# Editing a minibinder against a STAS/SEC14 domain-containing protein

The target was a STAS/SEC14 domain-containing protein from Bacteroidota.

Target sequence: MSQRIYPIFHKEKKIYFSDWTNLKTPEQALQVMTETSDFIVNLNQKNLLEIIDVKGSFATSDVLKSLKEINNKVKAFSKKKAFVGLTTAQRIILNGINVFSGTQIQGFDDLEEAKDWLVK

Starting binder sequence: MVDLDALNKKQLLALFKKEAKKFRKLFARWLKENAGKKGTPRYKRLDRYFRAVDKAIADFEKLLKDDPGLPAQSIRDLVAFIIVYVDDIKND

The two are predicted to dock like this:
Amino acid sequence: MSQRIYPIFHKEKKIYFSDWTNLKTPEQALQVMTETSDFIVNLNQKNLLEIIDVKGSFATSDVLKSLKEINNKVKAFSKKKAFVGLTTAQRIILNGINVFSGTQIQGFDDLEEAKDWLVK
Amino acid sequence: MVDLDALNKKQLLALFKKEAKKFRKLFARWLKENAGKKGTPRYKRLDRYFRAVDKAIADFEKLLKDDPGLPAQSIRDLVAFIIVYVDDIKND
């Protein structure tokens, strides 16, 4: 298990927390995103609840292309994804990406709010 | 591919405007070329997808107007986003 992805519990429901913080290069981002997707595929459980923390990270064109491919790979497993640590520009990007996802995706400023939304 | 890290804020703004214009031209062409496929699930999905990208561009144009002090990194992130979707239209 990657030290960047681990389960947490909120109101007796399991949430997978993914630490995508401070990814400054496309190589770092691709590695962490691949580790996360591999973990989700190998877990092989449906209706997963996820939090992704992106604080301090950048969106490169290579990263975004890889994200689209990775989302297709794991979408059968994810029910809801909450993003925390987004800048305003990244919120705009998330809204644009959200349209093609079969997973419910939402951004939050507050981690506890994200947890509450995920378990509803 | 352009090295976005090498560009200053003024250069990033210029590139954003150029790529936004390119995306809009390509989307208009895509709509015309695919008009015969309007009833298909693939067309409906891609049309909605590209319209969402267009809205994101418009939202960012408003953000740039409303916040002239926006950090260069925010512009860089948005330009990277547009470039991906310009590629998507070109390769569809």
């Amino acid at each position: 298990m990657s030290q960047r992805i681990y389960p947490i519990f909120h109101k007796e429901k399991k949430i997978y927390f993914s630490d995508w913080t401070n990814l400054k290069t496309p190589e770092q981002a691709l590695q962490v995103m691949t580790e996360t997707s591999d973990f989700i595929v190998n877990l092989n459980q449906k209706n997963l609840l996820e939090i992704i923390d992106v604080k301090g990270s950048f969106a490169t064109s290579d990263v975004l292309k890889s994200l689209k491919e990775i989302n297709n790979k794991v979408k059968a497993f994810s029910k809801k994804k909450a993003f925390v640590g987004l800048t305003t520009a990244q919120r705009i990007i998330l809204n644009g990406i959200n349209v093609f996802s079969g997973t419910q995706i939402q951004g939050f400023d507050d981690l506890e709010e994200a947890k509450d939304w995920l378990v509803k | 591919m352009v090295d976005l890290d090498a560009l200053n804020k003024k250069q990033l703004l210029a590139l954003f405007k150029k790529e936004a214009k390119k995306f809009r031209k390509l989307f208009a062409r895509w709509l015309k070329e695919n008009a015969g496929k309007k009833g298909t699930p693939r067309y409906k999905r891609l049309d909605r997808y590209f319209r969402a990208v267009d809205k994101a561009i418009a939202d960012f144009e408003k953000l740039l107007k409303d916040d002239p002090g926006l950090p260069a990194q925010s512009i860089r992130d948005l330009v990277a986003f547009i470039i991906v979707y310009v590629d998507d239209i070109k390769n569809d």

Binding was never measured; every structure and outcome described here is a computed prediction.

## F to M at position 60 and D to I at position 77

The starting binder was the first reference, the design to beat. Its F60 lay against target A89 and I92, while its D77 touched target F58 and A59 and hydrogen-bonded to Q90 and the A59 backbone. This mutant replaced them with M and I, respectively.

The predicted verdict was detrimental. No reliable bound arrangement emerged. An isoleucine side chain cannot hydrogen-bond, which may have mattered, but neither edit could be blamed alone.

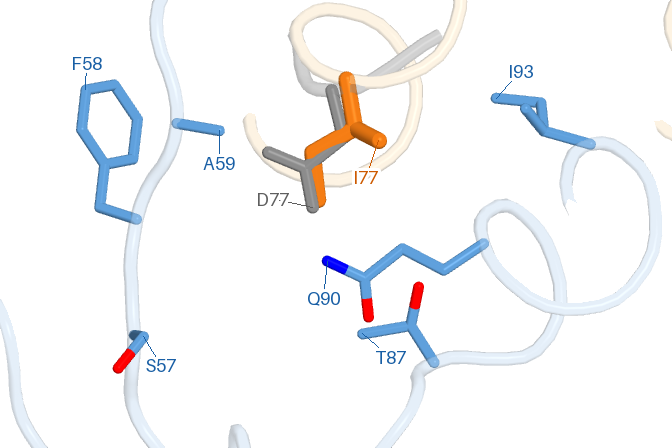
D to I at position 77, with the old side chain gray, the new one orange and target residues, including F58, A59 and Q90, blue. Here and below, any dashes link polar atoms that lie close in one sampled model; the discussion ignores those that don't recur across predictions.

## D to E at position 87

Binder D87, which formed a salt bridge with target K65, was lengthened by one carbon.

Given this edit, the binder was predicted to bind about as well as before, so the reference stood. E87 found no stable partner, and binder V84 lost contact with target L64. The salt bridge probably contributed little, as is common where water competes for the charges.

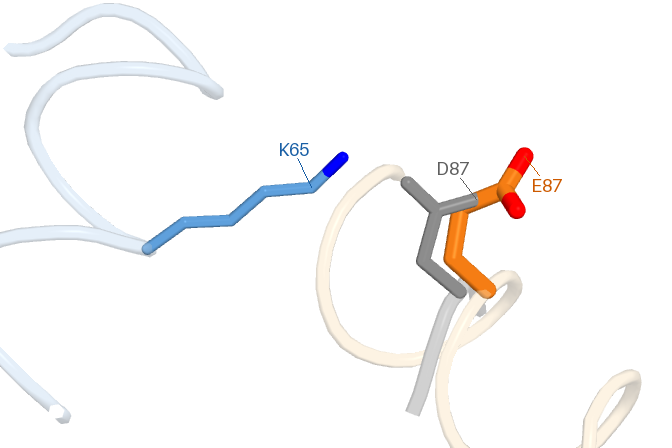
D to E at position 87, beside target K65.

## F to P at position 60

Proline replaced F60, which reached from the binder's second helix to target A89 and I92.

In this mutant, predicted binding was weaker than in the reference, and the binder could not be placed with confidence. Proline lacks the backbone hydrogen that helical bonding needs, so it may have distorted the helix.

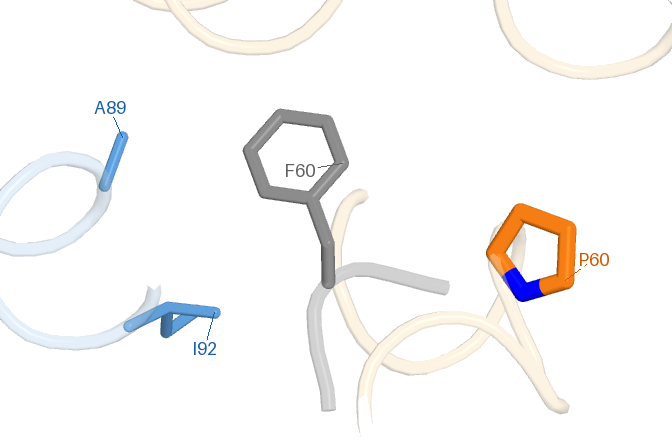
F to P at position 60, laid onto the reference's pose near target A89 and I92.

## A to G at position 56 and F to L at position 60

Both edits fell in the second helix, where binder A56 grazed target I92 and binder F60 met target A89 and I92.

The pair was computed to be detrimental. Its placement on the target was uncertain, leaving no contacts to interpret. Glycine may have loosened the helix, but its effect could not be separated from that of leucine.

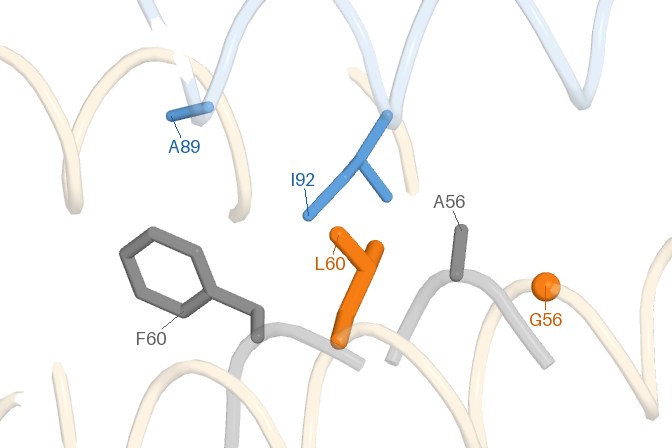
A to G at position 56 and F to L at position 60, near target A89 and I92.

## F to A at position 60

This edit removed the ring of binder F60, which rested on target A89 and I92, leaving a methyl group.

With alanine here, the binder was expected to bind far better, and this mutant became the reference. A60 only brushed target I92, but binder F81 and Y85 both gained contact with target I97. Removing a bulky ring plausibly let the third helix settle against the target. An edit can give up contact locally and still improve the fit elsewhere.

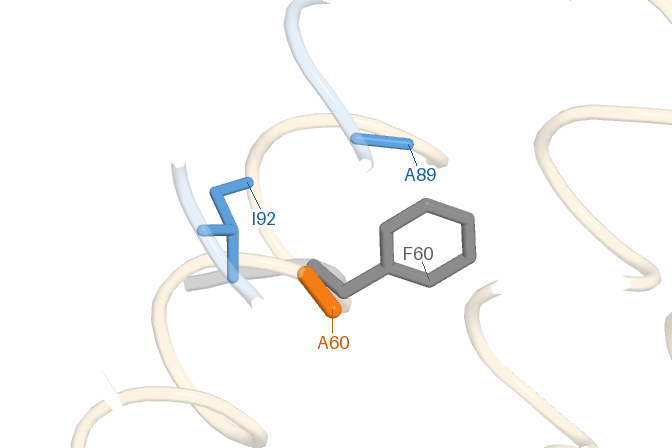
F to A at position 60, with target A89 and I92.

## V to M at position 84

Binder V84, in the third helix, nestled against target S61, L64 and K65. Methionine made it longer and more flexible.

Modelled binding was far weaker than in the reference. M84 touched target L64, K65 and K68. Binder Y85 gained a hydrogen bond to the backbone of target G96, but both it and binder F81 lost target I97. The longer side chain seemed to have shifted the helix away from that hydrophobic contact.

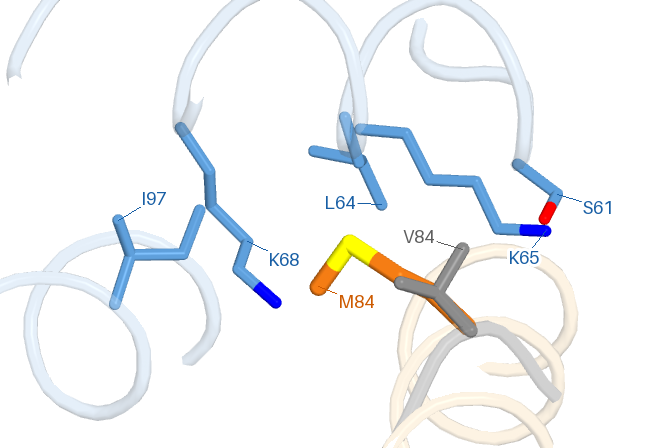
V to M at position 84, among target S61, L64, K65, K68 and I97.

## F to W at position 81

Binder F81, also in the third helix, lay across target I93 and I97. Tryptophan supplied a larger ring system.

The prediction judged this strongly detrimental. W81 kept only target I93. Although the backbone of binder A80 gained a hydrogen bond to target S61, binder V84 lost target L64 and binder Y85 lost target I97. The larger ring probably fitted poorly enough to unseat its neighbours.

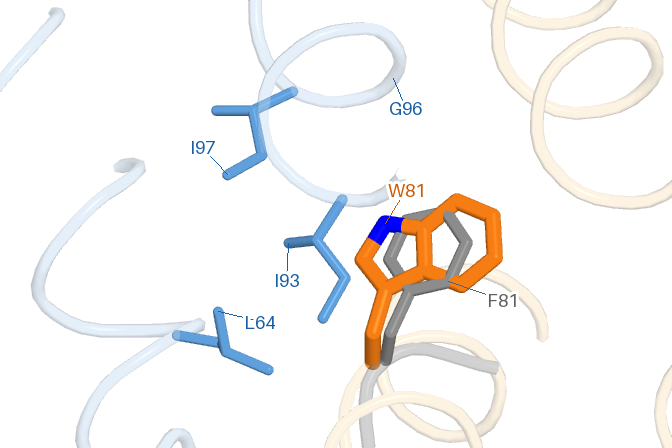
F to W at position 81, facing target L64, I93, G96 and I97.

## D to F at position 77

An aromatic ring replaced binder D77, which hydrogen-bonded from the third helix to target Q90 and the backbone of target A59.

A binder given this edit was predicted to bind far worse. No dependable pose was found. Loops such as the one holding target A59 often expose backbone groups that need a polar partner, a role phenylalanine presumably could not fill.

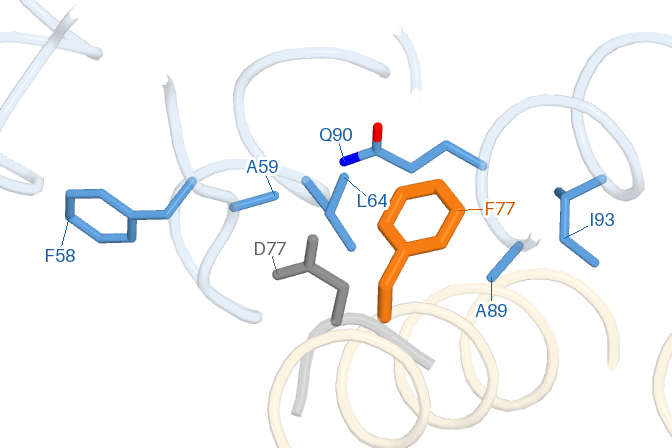
D to F at position 77, near target F58, A59, Q90 and I93.

## S to Q at position 74 and D to F at position 88

These edits lay toward opposite ends of the third helix. Binder S74 only just reached target T87 and A89, and binder D88 formed a salt bridge with target K68.

Predicted binding was stronger than in the reference, and both edits were carried forward. Q74 lay against target T87 and A89 and hydrogen-bonded to the A89 backbone. Binder F88 and Y85 both met target F100, while target K68 lost the salt bridge and its hydrogen bond with binder Y49. The gain could have come from glutamine's reach, the aromatic contacts or both.

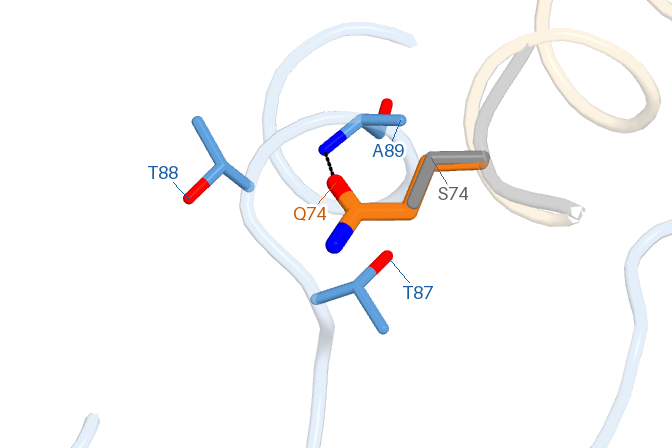
S to Q at position 74, beside target T87, T88 and A89.

## Y to R at position 49 and F to R at position 81

Arginine replaced two binder aromatics: Y49, in the second helix against target V99 and F100, and F81, against target I93 and I97.

The computed verdict was strongly detrimental, and the complex had no trustworthy arrangement. Burying a charge among the target's isoleucines was a likely cost, although neither edit was tested alone.

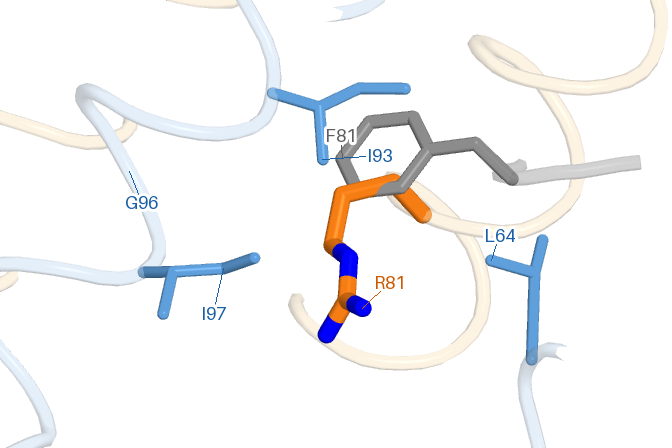
F to R at position 81, with target L64, I93, G96 and I97.

## D to G at position 77 and V to I at position 84

Binder D77 touched target F58 and hydrogen-bonded to A59 and Q90; binder V84 met target S61, L64 and K65. The first lost its side chain and the second gained a carbon.

So edited, the binder was expected to bind far worse. G77 made only faint contact with target L64 and I93, and I84 kept only L64. Binder Q74 also lost its hydrogen bond to target A89. Losing the acid's hydrogen bonds probably hurt, though isoleucine may have added to the cost.

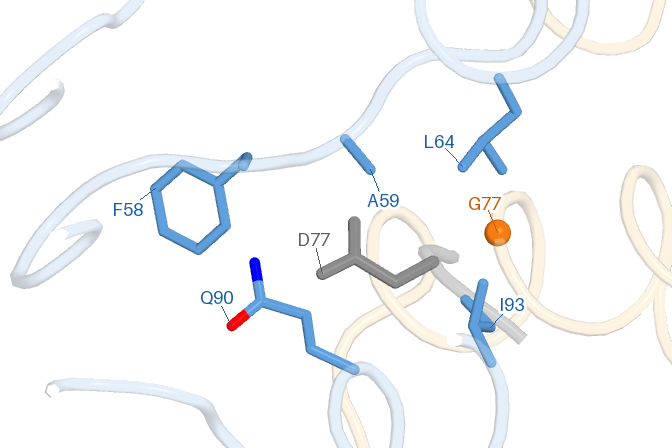
D to G at position 77, near target F58, A59, L64, Q90 and I93.

## V to H at position 53 and F to I at position 81

Binder V53, in the second helix, skimmed target G96 and became histidine. Binder F81 covered target I93 and I97 and became isoleucine.

This mutant's modelled hold on the target was far weaker than the reference's. H53 still skimmed target G96, and I81 touched target L64, I93 and I97. However, binder L78 lost target I93, and binder Y85 lost target I97 and F100. A branched side chain may have been a poor substitute for a flat ring, but histidine's share was unknown.

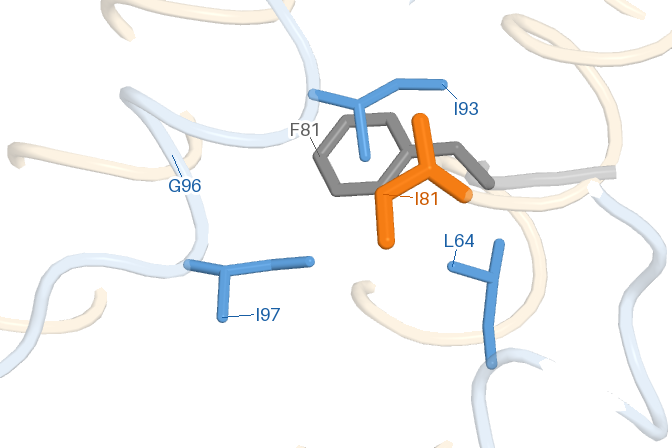
F to I at position 81, among target L64, I93, G96 and I97.

## L to Y at position 4 and Y to M at position 85

Binder L4, in a loop with no lasting target contact, became tyrosine. Binder Y85, in the third helix against target I97 and F100, became methionine.

The pair was predicted to be inconsequential and was not kept. Y4 lightly touched target S61, and M85 kept only glancing contact with target I97 and F100. The ring at position 85 appeared dispensable, unless the edits offset each other.

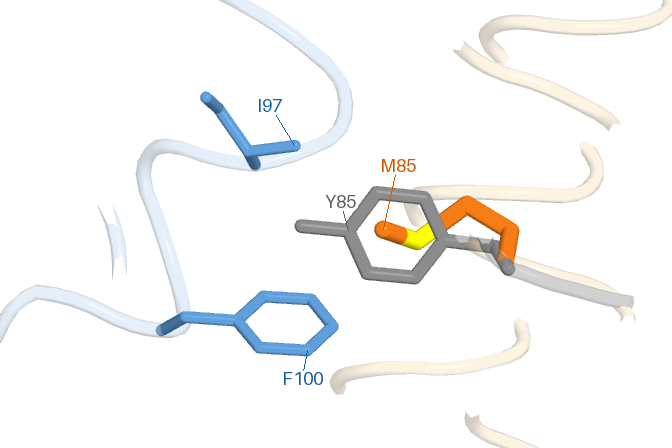
Y to M at position 85, beside target I97 and F100.

## V to R at position 84

A long, positive side chain replaced binder V84, which sat against target S61, L64 and K65.

Given arginine, the binder was predicted to bind worse. R84 retained only target L64. As with methionine, extra length probably suited this site poorly, and the charge of target K65 may have added repulsion.

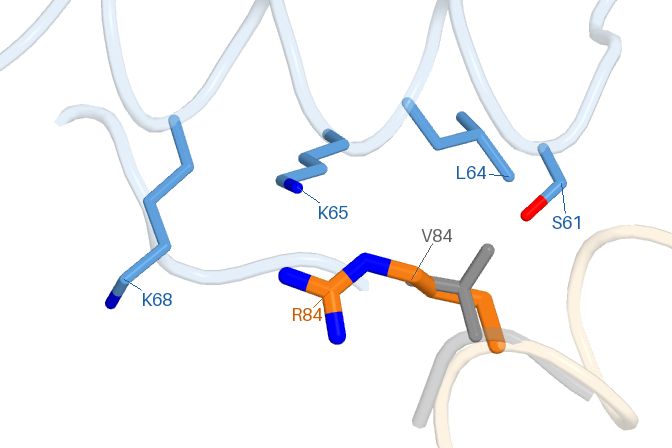
V to R at position 84, with target S61, L64, K65 and K68.

## F to Y at position 88

This edit added a hydroxyl to binder F88, which leaned on target F100.

Predicted binding was about as strong as in the reference, which kept F88. Y88 hydrogen-bonded to target K68 and gave up target F100, apparently exchanging interactions of similar worth.

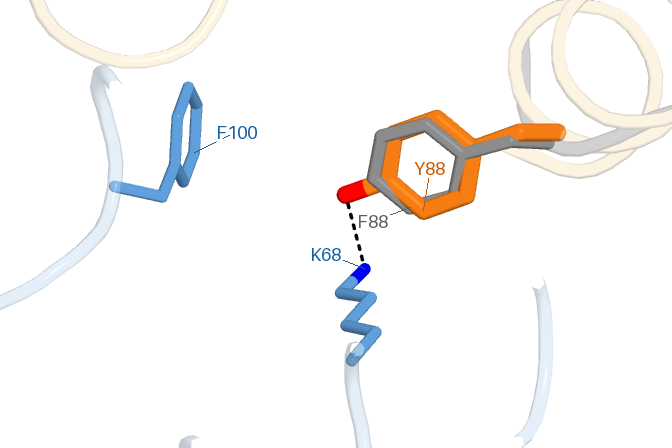
F to Y at position 88, near target K68 and F100.

## D to E at position 77 and V to T at position 86

Binder D77 touched target F58 and A59 and hydrogen-bonded to Q90 and the A59 backbone; it became a longer acid. Binder V86, in the same helix but without a consistent target contact, became threonine.

The computed verdict was beneficial, and this mutant became the reference. E77 kept all those interactions, and T86 still had no stable partner. Binder M1 gained target S61, binder F81 gained target G96, and binder F88 traded target F100 for K65. The longer acid may have preserved its hydrogen bonds while letting the helix adjust, though threonine could also have contributed.

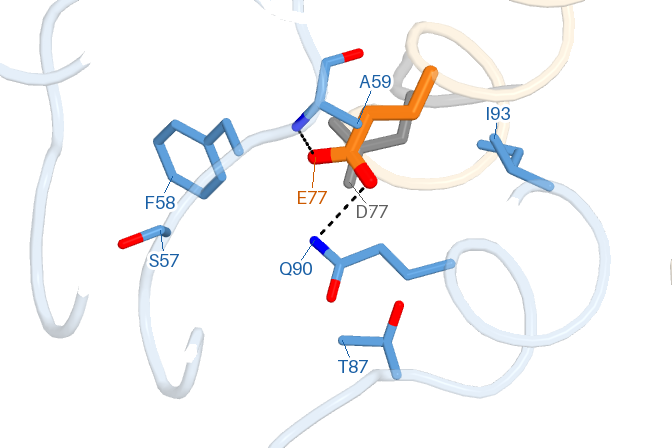
D to E at position 77, among target F58, A59, Q90 and I93.

## A to M at position 60

Binder A60, in slight contact with target I92, was extended to methionine.

With this edit, the binder was expected to bind much as before, so alanine stayed. M60 made fuller contact with target I92, while binder Q74 lost its hydrogen bond to target A89. The position evidently tolerated a flexible chain in this setting, suggesting that phenylalanine's drawback had been its rigid bulk.

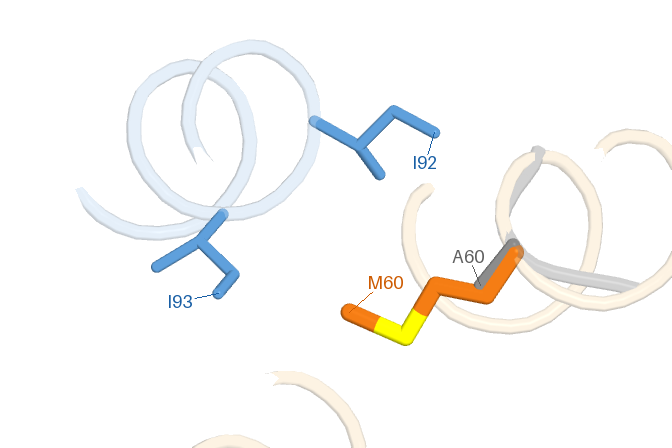
A to M at position 60, beside target I92 and I93.

## Y to K at position 49

Lysine replaced binder Y49, whose ring rested against target V99 and F100.

Modelled binding roughly matched that of the reference, which was retained. K49 touched the same target residues, although binder V84 lost target L64. Lysine's hydrocarbon stem probably stood in for the ring.

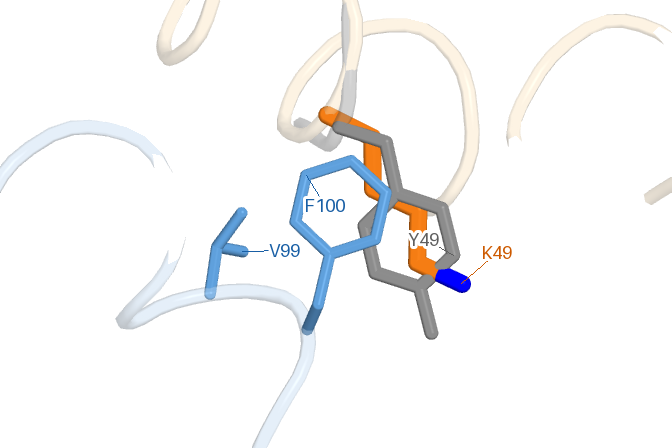
Y to K at position 49, with target V99 and F100.

## Q to Y at position 73

Binder Q73, early in the third helix, lay against target F58 and was changed to tyrosine.

The edit was inconsequential in the prediction and was not carried forward. Y73 still met target F58, while binder E77 lost F58 and made fuller contact with target Q90. The ring seemed to redistribute contacts without a net gain.

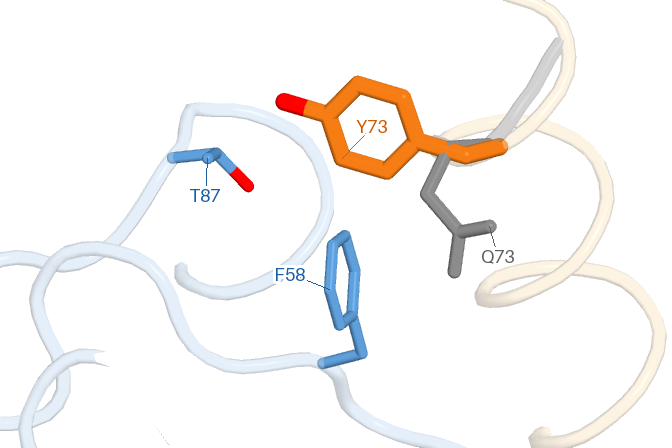
Q to Y at position 73, near target F58 and T87.

## The final design

The best design was the reference produced by D to E at position 77 and V to T at position 86. It also carried F to A at position 60, S to Q at position 74 and D to F at position 88. Its interface was modelled with confidence, and it was predicted to bind far better than the starting binder.

Final binder sequence: MVDLDALNKKQLLALFKKEAKKFRKLFARWLKENAGKKGTPRYKRLDRYFRAVDKAIADAEKLLKDDPGLPAQQIRELVAFIIVYTDFIKND

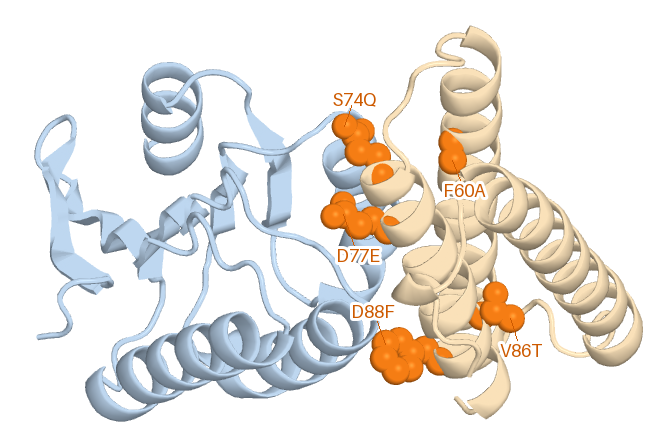
The whole final complex, with the target pale blue, the binder pale orange and the side chains that differ from the start as orange spheres.

## What this target wants from a binder

The predictions favored an interface carried by the binder's third helix, especially positions 77, 81 and 84. Position 77 called for an acid able to hydrogen-bond to target Q90 and the A59 backbone, with glutamate in the best design. Position 81 did best with phenylalanine against target I93, G96 and I97, and position 84 with compact valine against target S61, L64 and K65.

Around this core, the predictions favored alanine or flexible methionine at position 60, opposite target I92, and glutamine at 74 together with an aromatic residue at 88. Positions 49, 73, 85 and 87 each tolerated a substitution.

The predictions disfavored phenylalanine or proline at 60, longer side chains at 84, and every mutant that removed the acid at 77 or the phenylalanine at 81. A new contact or hydrogen bond did not rescue predicted binding when the helix lost its fit elsewhere.